# Side-chain chemistry in a minibinder against ribosome small subunit-dependent GTPase A

An exposed β-strand poses a double problem: its backbone needs hydrogen-bond partners, while its side chains place nonpolar and charged groups close together. An 86-residue minibinder faced this problem on ribosome small subunit-dependent GTPase A from Bacillota.

Target sequence: MNKIDMYSVGLTERFVEEAKIYEGLNTGRISSQYKDLYKVITAAGELTAEISGKFRYHARAMSEYPAVGDFVMLDRTDNSTGNGVIHHVLTRKSAFARKVAGTTNDMQIVAANIDIVASQSRRAKFSNRLRKI

Starting design: EEIEVDEEDFPEEFKNLDEGGILLENENGSYVLITSDGKEIDLSKFKKFSKLVEKLANMSGEELIKYRLVIEKKGKKYIYALRRIQ

A model of the two together, with the target as the first chain:
Amino acid sequence: MNKIDMYSVGLTERFVEEAKIYEGLNTGRISSQYKDLYKVITAAGELTAEISGKFRYHARAMSEYPAVGDFVMLDRTDNSTGNGVIHHVLTRKSAFARKVAGTTNDMQIVAANIDIVASQSRRAKFSNRLRKI
Amino acid sequence: EEIEVDEEDFPEEFKNLDEGGILLENENGSYVLITSDGKEIDLSKFKKFSKLVEKLANMSGEELIKYRLVIEKKGKKYIYALRRIQ
């Protein structure tokens, strides 16, 4: 019943525009991950989801799997009919990653889309000082 | 959770950072910032900034998505901080 403001959990227009490619799916952000299950925040609330079998079959690296902070496209917005199914991970703007021991090119994404904000950008505005209460 | 840095001590590498990029933890626990234009900044040289990176790395995922890592100019000083998005 209560709607979540996705912009308050980091949604930006670039993700909104990318999401339009995937008709019939819902946008969410990964808030946690444990084994093969994910908690996903959507405008309709948080739900538990898993990746699709097609996604799992085609993934070639650990970094391709959803990680905390990723925006994803999934088939539902609540768990009334079971786990949601994640079909796509939207293009990451930024990431915190950890190199996988014993591999040269593989990374574990610890968190995606955590802003690292430059102090000198005239086009970006840091808003934490603009709020007046 | 703010760290002040005098203007004279502020790294040149941080002056023109774009949004985006990858904060990478290497196998040995050191951090590298890979900018959106592909530059690699070895953060082991910048102990004050690395302190905040380590704090971020120790947060739970639910907390992480509510924060951003900022570098702000404030008069003749720079501030490194973890700021809540709202």

Binder strand 2 paired with target A95 to K99, and strand 5 with target D115 to S119. Each mutant was built on, and compared with, the best design so far, called the working design. All structures and binding effects were computed, not measured.

## 1. L17D/R68E

Binder loop residue L17 grazed target A118, while R68, on strand 5, lay against target D115. Predicted affinity for the variant went down. D17 kept the marginal contact, but E68 placed one carboxylate beside another. Repulsion was a plausible cause, although neither mutation was tested alone.

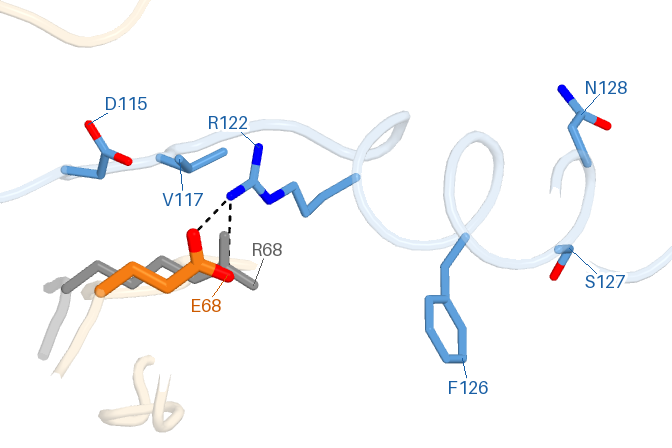
R68E near target D115 and V117, with the old side chain gray, the new one orange and target residues blue. Here and below, any dashes link polar atoms that lie close in one sampled model; the text follows the consensus of the predictions, so the two can differ.

## 2. L23I

Binder L23, on strand 2, made backbone hydrogen bonds with target A95 and A97 and touched F96. Isoleucine appeared favorable to predicted binding, and L23I entered the working design. It preserved those contacts and also reached target I116. Its β-branched shape probably suited both the strand and this nonpolar patch.

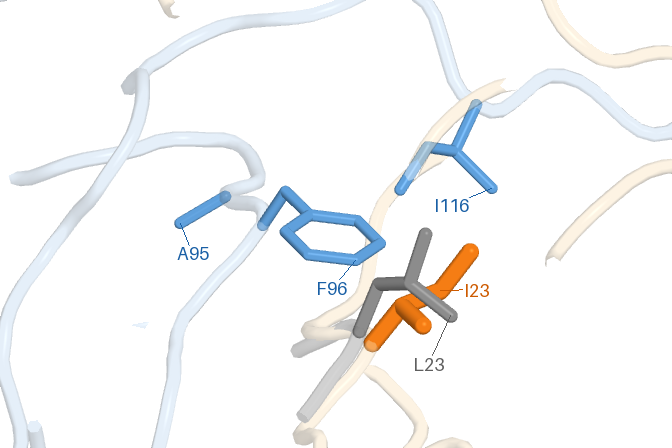
L23I with target A95, F96 and I116.

## 3. I22N/I23F

On strand 2, binder I22 rested against target A95, and I23 against F96 and I116. The pair produced weaker predicted binding. N22 hydrogen-bonded to the A95 backbone, F23 missed I116, and the binder moved, breaking contacts with target K99, A101 and G102. Either the added polarity or the larger ring could have disturbed the pairing.

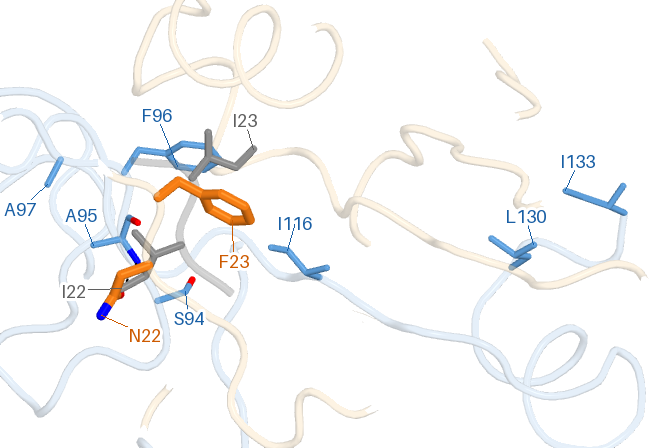
I22N/I23F with target A95, F96, A97 and I116.

## 4. A57S/E62Q

Binder A57, in helix 1, touched target F96 and hydrogen-bonded through its backbone to R98; E62, in helix 2, met target S32. The mutant was classified as neutral in predicted affinity. All these contacts survived, presumably because both replacements were close in size to the originals.

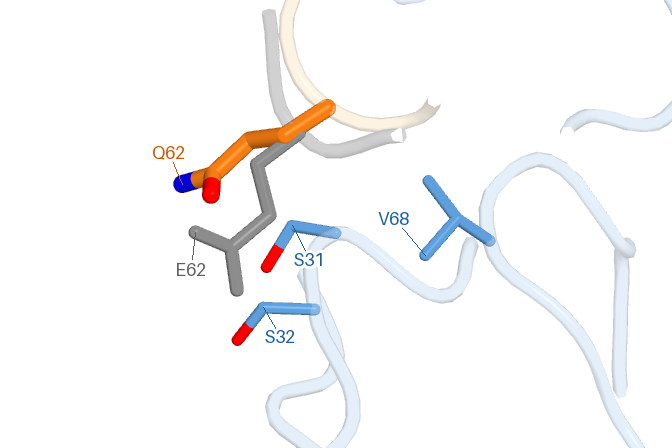
E62Q with target S31, S32 and V68.

## 5. L24M

Binder L24, on strand 2, lay against target A97, R98, K99 and M107. Modelling suggested that L24M hindered recognition of the target. Methionine lost contact with M107, and binder I23 with target I116. The flexible chain may have fitted less snugly in this setting.

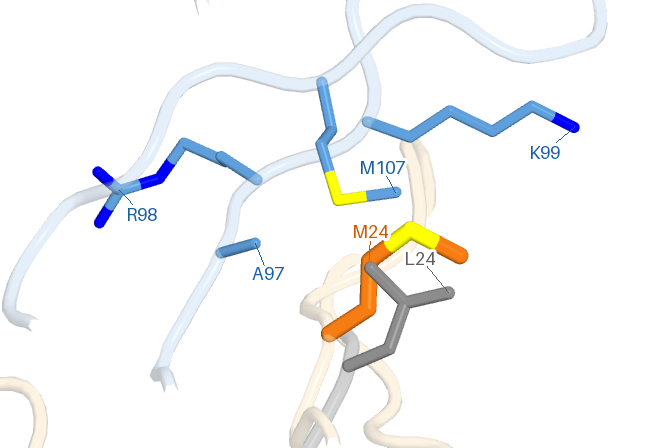
L24M with target A97, R98, K99 and M107.

## 6. E62V/R68E

Binder E62 adjoined target S32, and R68 adjoined target D115. The computed consequence for complex formation was a large loss. No reliable binding arrangement emerged, so contacts could not be assigned. Repulsion between E68 and D115 was again possible, but valine, a poor helix former, may also have contributed.

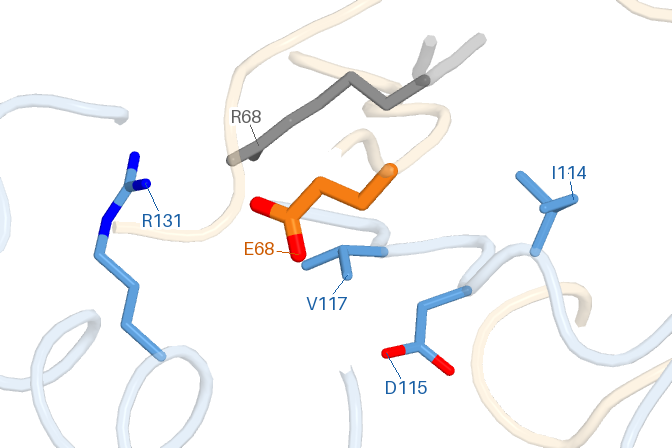
R68E near target I114, D115 and V117.

## 7. L17K/D37S

Binder L17 brushed target R122, whereas loop residue D37 had no lasting target contact. Predicted affinity fell sharply. Neither new residue engaged the target consistently, the binder settled differently, and its I23 lost target I116. The damage was probably indirect.

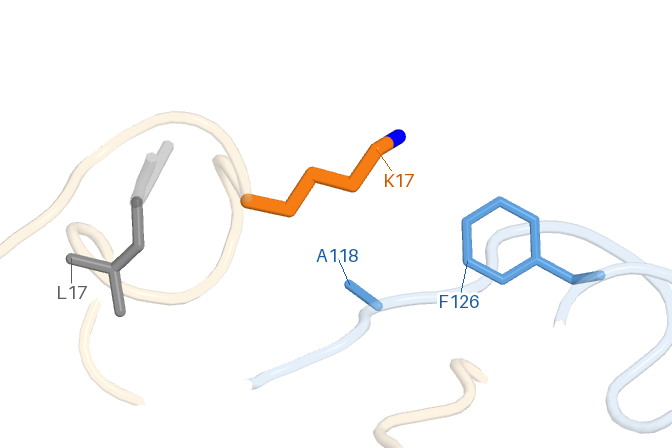
L17K near target A118 and F126, with the old binder laid onto the new pose.

## 8. I23R

Binder I23 paired with the target backbone and covered target F96 and I116. Arginine seemed highly unfavorable to predicted binding. No dependable complex was obtained, probably because a long, charged side chain was costly to bury against this nonpolar surface.

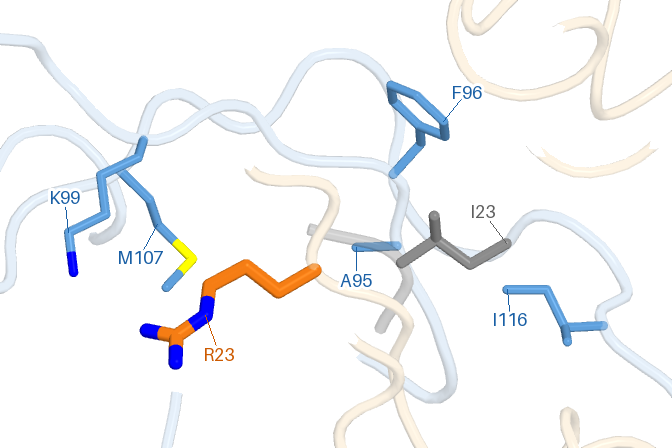
I23R laid onto the earlier design's pose, with target A95, F96 and I116.

## 9. L56F

Binder L56, in helix 1, leaned on target F96. The mutation left predicted binding essentially unaltered. Phenylalanine contacted target I114 instead, apparently trading one hydrophobic contact for another of similar value.

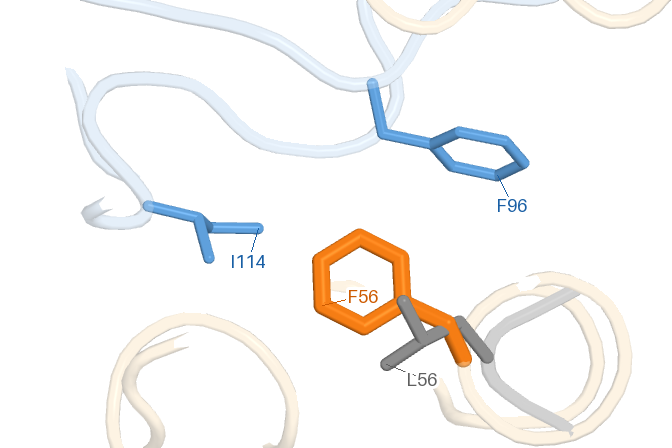
L56F with target F96 and I114.

## 10. L17K

This mutant changed only binder L17, which skimmed target R122. It was classified as strongly reducing predicted affinity. K17 just reached target A118, the binder moved, and its I23 again lost target I116. Lysine thus did harm without D37S, perhaps by unsettling the loop preceding strand 2; its own sparse contacts explained little.

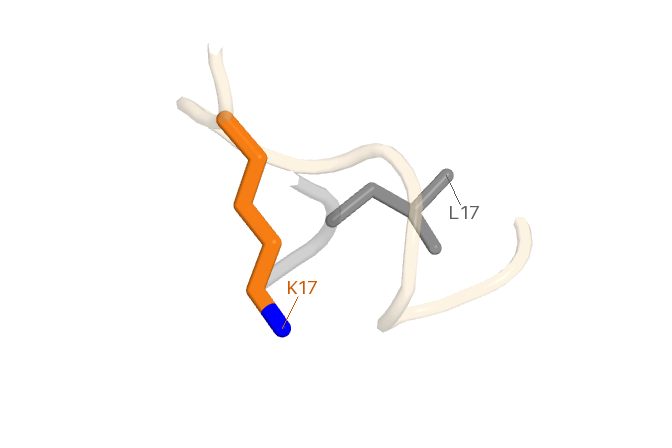
L17K, with the old binder laid onto the new pose and no target residue close enough to draw.

## 11. G21W/E25W

Binder loop residue G21 made backbone hydrogen bonds with target K93 and A95. E25, on strand 2, did so with A97 and K99 and formed a salt bridge with R98. Modelling suggested little effect on recognition. In a repositioned complex, W21 reached target S94, F96 and I116, while W25 kept the strand pairing without the salt bridge. Binder I23 and A57 lost nonpolar contacts, so gains and losses may have cancelled.

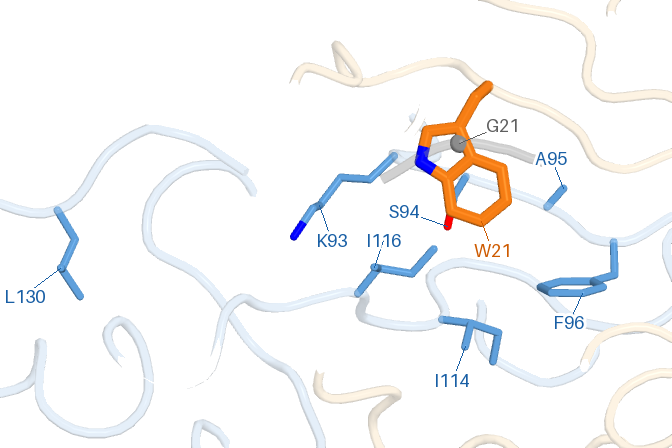
G21W with target S94, A95, F96 and I116.

## 12. L17F/R68Y

Binder L17 lay at the fringe of target R122, and R68 against target D115. The pair made no appreciable difference to computed complex formation. Y68 stayed beside D115 without introducing a negative charge. F17 met target S94, F96 and I116 as the binder moved, seemingly substituting for contacts lost by binder I23 and A57.

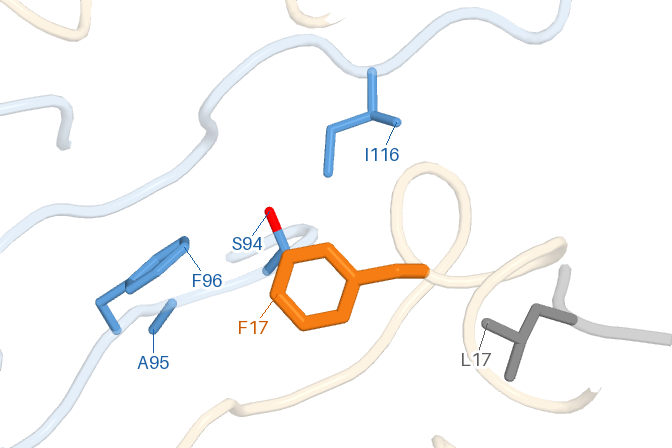
L17F with target S94, F96 and I116, the old binder laid onto the new pose.

## 13. L24M/L56M

Binder L24 contacted target A97 to K99 and M107, and L56 contacted F96. Predicted affinity went up, and both mutations joined the working design. The binder readjusted, and the methionines retained all these partners, although binder I23 lost target I116. Since L24M alone had been unfavorable, the gain presumably came from L56M or from the combination.

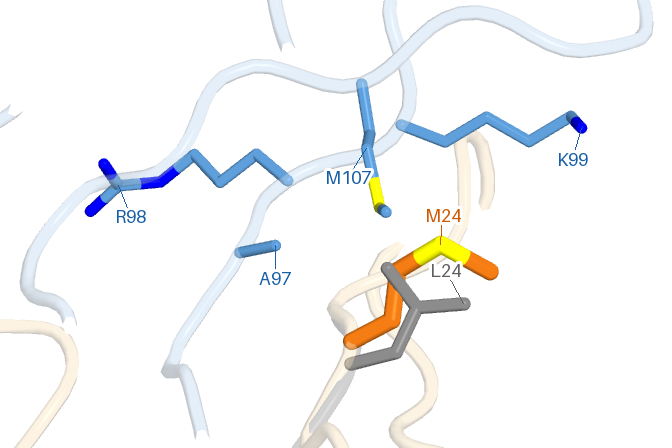
L24M with target A97, R98, K99 and M107.

## 14. F14R/E62D

Binder loop residue F14 had no persistent target partner, while E62 touched target S32. Together, the mutations appeared unfavorable to predicted binding. R14 found no partner either, the shorter D62 only grazed target S31 and V68, and binder G21 lost its hydrogen bond to target K93. Reduced reach or a disturbed loop could have been responsible.

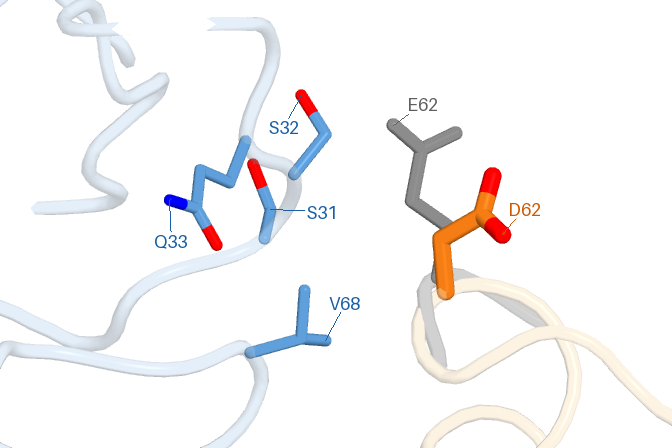
E62D with target S31, S32, Q33 and V68.

## 15. S50N/E72Q

Binder S50, in helix 1, made no regular target contact, and E72, on strand 5, brushed target S119. The pair produced tighter predicted binding and was carried into the working design. Their own contacts were unchanged, but binder L64 gained target F96 and binder R68 formed a salt bridge with target D115. The benefit seemed indirect and could not be assigned to either mutation.

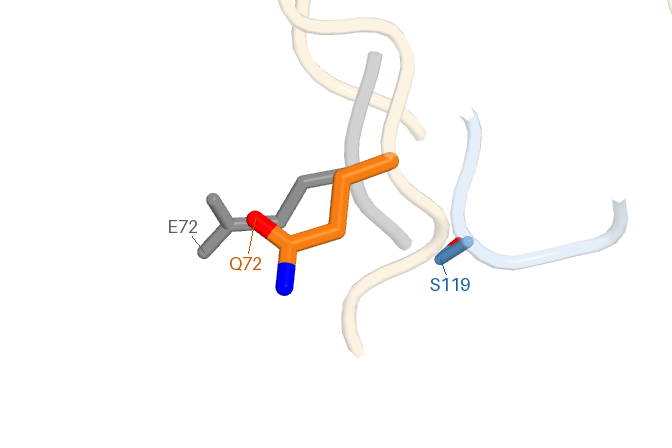
E72Q with target S119.

## 16. A57L

Binder A57 sat against target F96, with its backbone hydrogen-bonded to R98. The mutant was classified as reducing predicted affinity. Leucine added target V110 but lost the R98 bond, and the binder moved, breaking the salt bridge between its E19 and target K93. As serine had been tolerated in mutant 4, this position probably had little spare room.

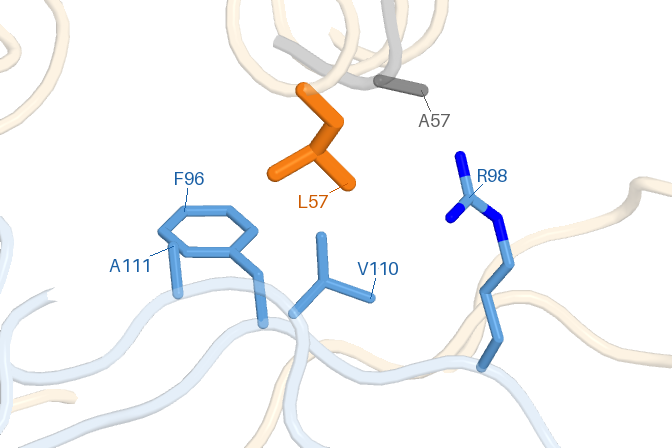
A57L with target F96, R98 and V110, the old binder laid onto the new pose.

## 17. K15D

Binder K15 lay in a loop without a stable target contact. Modelling suggested that the charge reversal left recognition about the same. D15 only approached target A124. Binder L17 and D18 gained target I116 while E19 lost its salt bridge to target K93, apparently an even exchange.

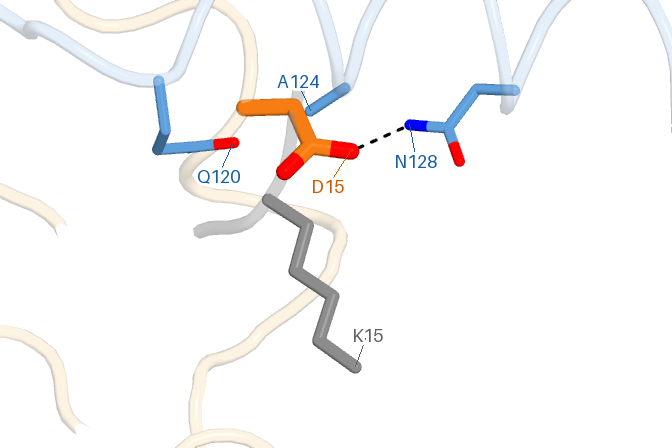
K15D with target Q120, A124 and N128.

## 18. E25R/G61Y

Binder E25 formed a salt bridge with target R98, and G61, in helix 2, lightly contacted target V68, V110 and A111. The predicted consequence for complex formation was a large loss. R25 kept its backbone bonds but left R98. Y61 pressed against the glycine's former neighbors, while binder L64 lost target F96 and A111. Because salt-bridge loss had been tolerated in mutant 11, charge repulsion or crowding by tyrosine seemed likelier causes.

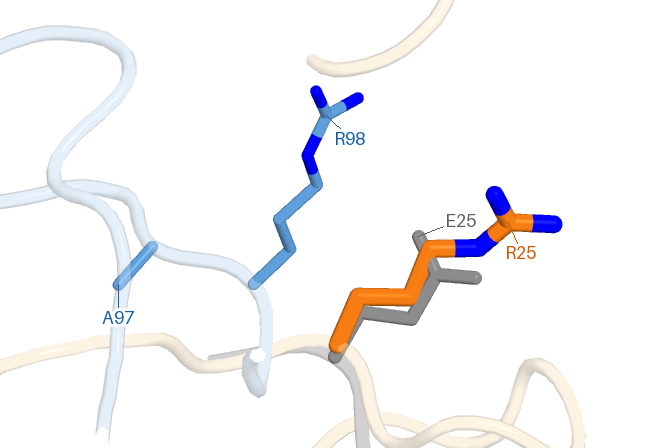
E25R with target A97 and R98.

## What the predictions favored

The best design was mutant 15, carrying L23I/L24M/S50N/L56M/E72Q. It was predicted to bind far better than the start, with a confidently modelled interface.

Final sequence: EEIEVDEEDFPEEFKNLDEGGIIMENENGSYVLITSDGKEIDLSKFKKFNKLVEKMANMSGEELIKYRLVIQKKGKKYIYALRRIQ

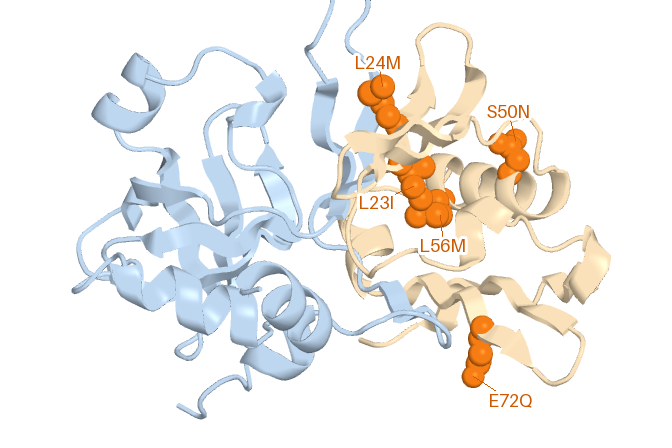
The final complex, with the target pale blue, the binder pale orange and side chains differing from the start as orange spheres.

The predictions favored an interface built on backbone pairing: binder G21, I23 and E25 along target K93 to K99, and binder L69 and I71 along target D115 to S119. Target F96 formed its hydrophobic center, surrounded by binder I23, V53, M56, A57 and L64. Isoleucine suited binder position 23 best among the residues tried, and position 57 favored a small side chain. Methionine at 24 was favored only alongside methionine at 56. Binder E19, E25 and R68 complemented target K93, R98 and D115, although these salt bridges appeared individually dispensable.

The calculations argued against arginine at binder position 23, lysine at 17 and leucine at 57. Less certainly, since those mutations came in pairs, they disfavored like charges opposite target D115 or R98 and bulk at binder position 61. Added aromatic contacts brought no net predicted gain when they came at the expense of existing ones.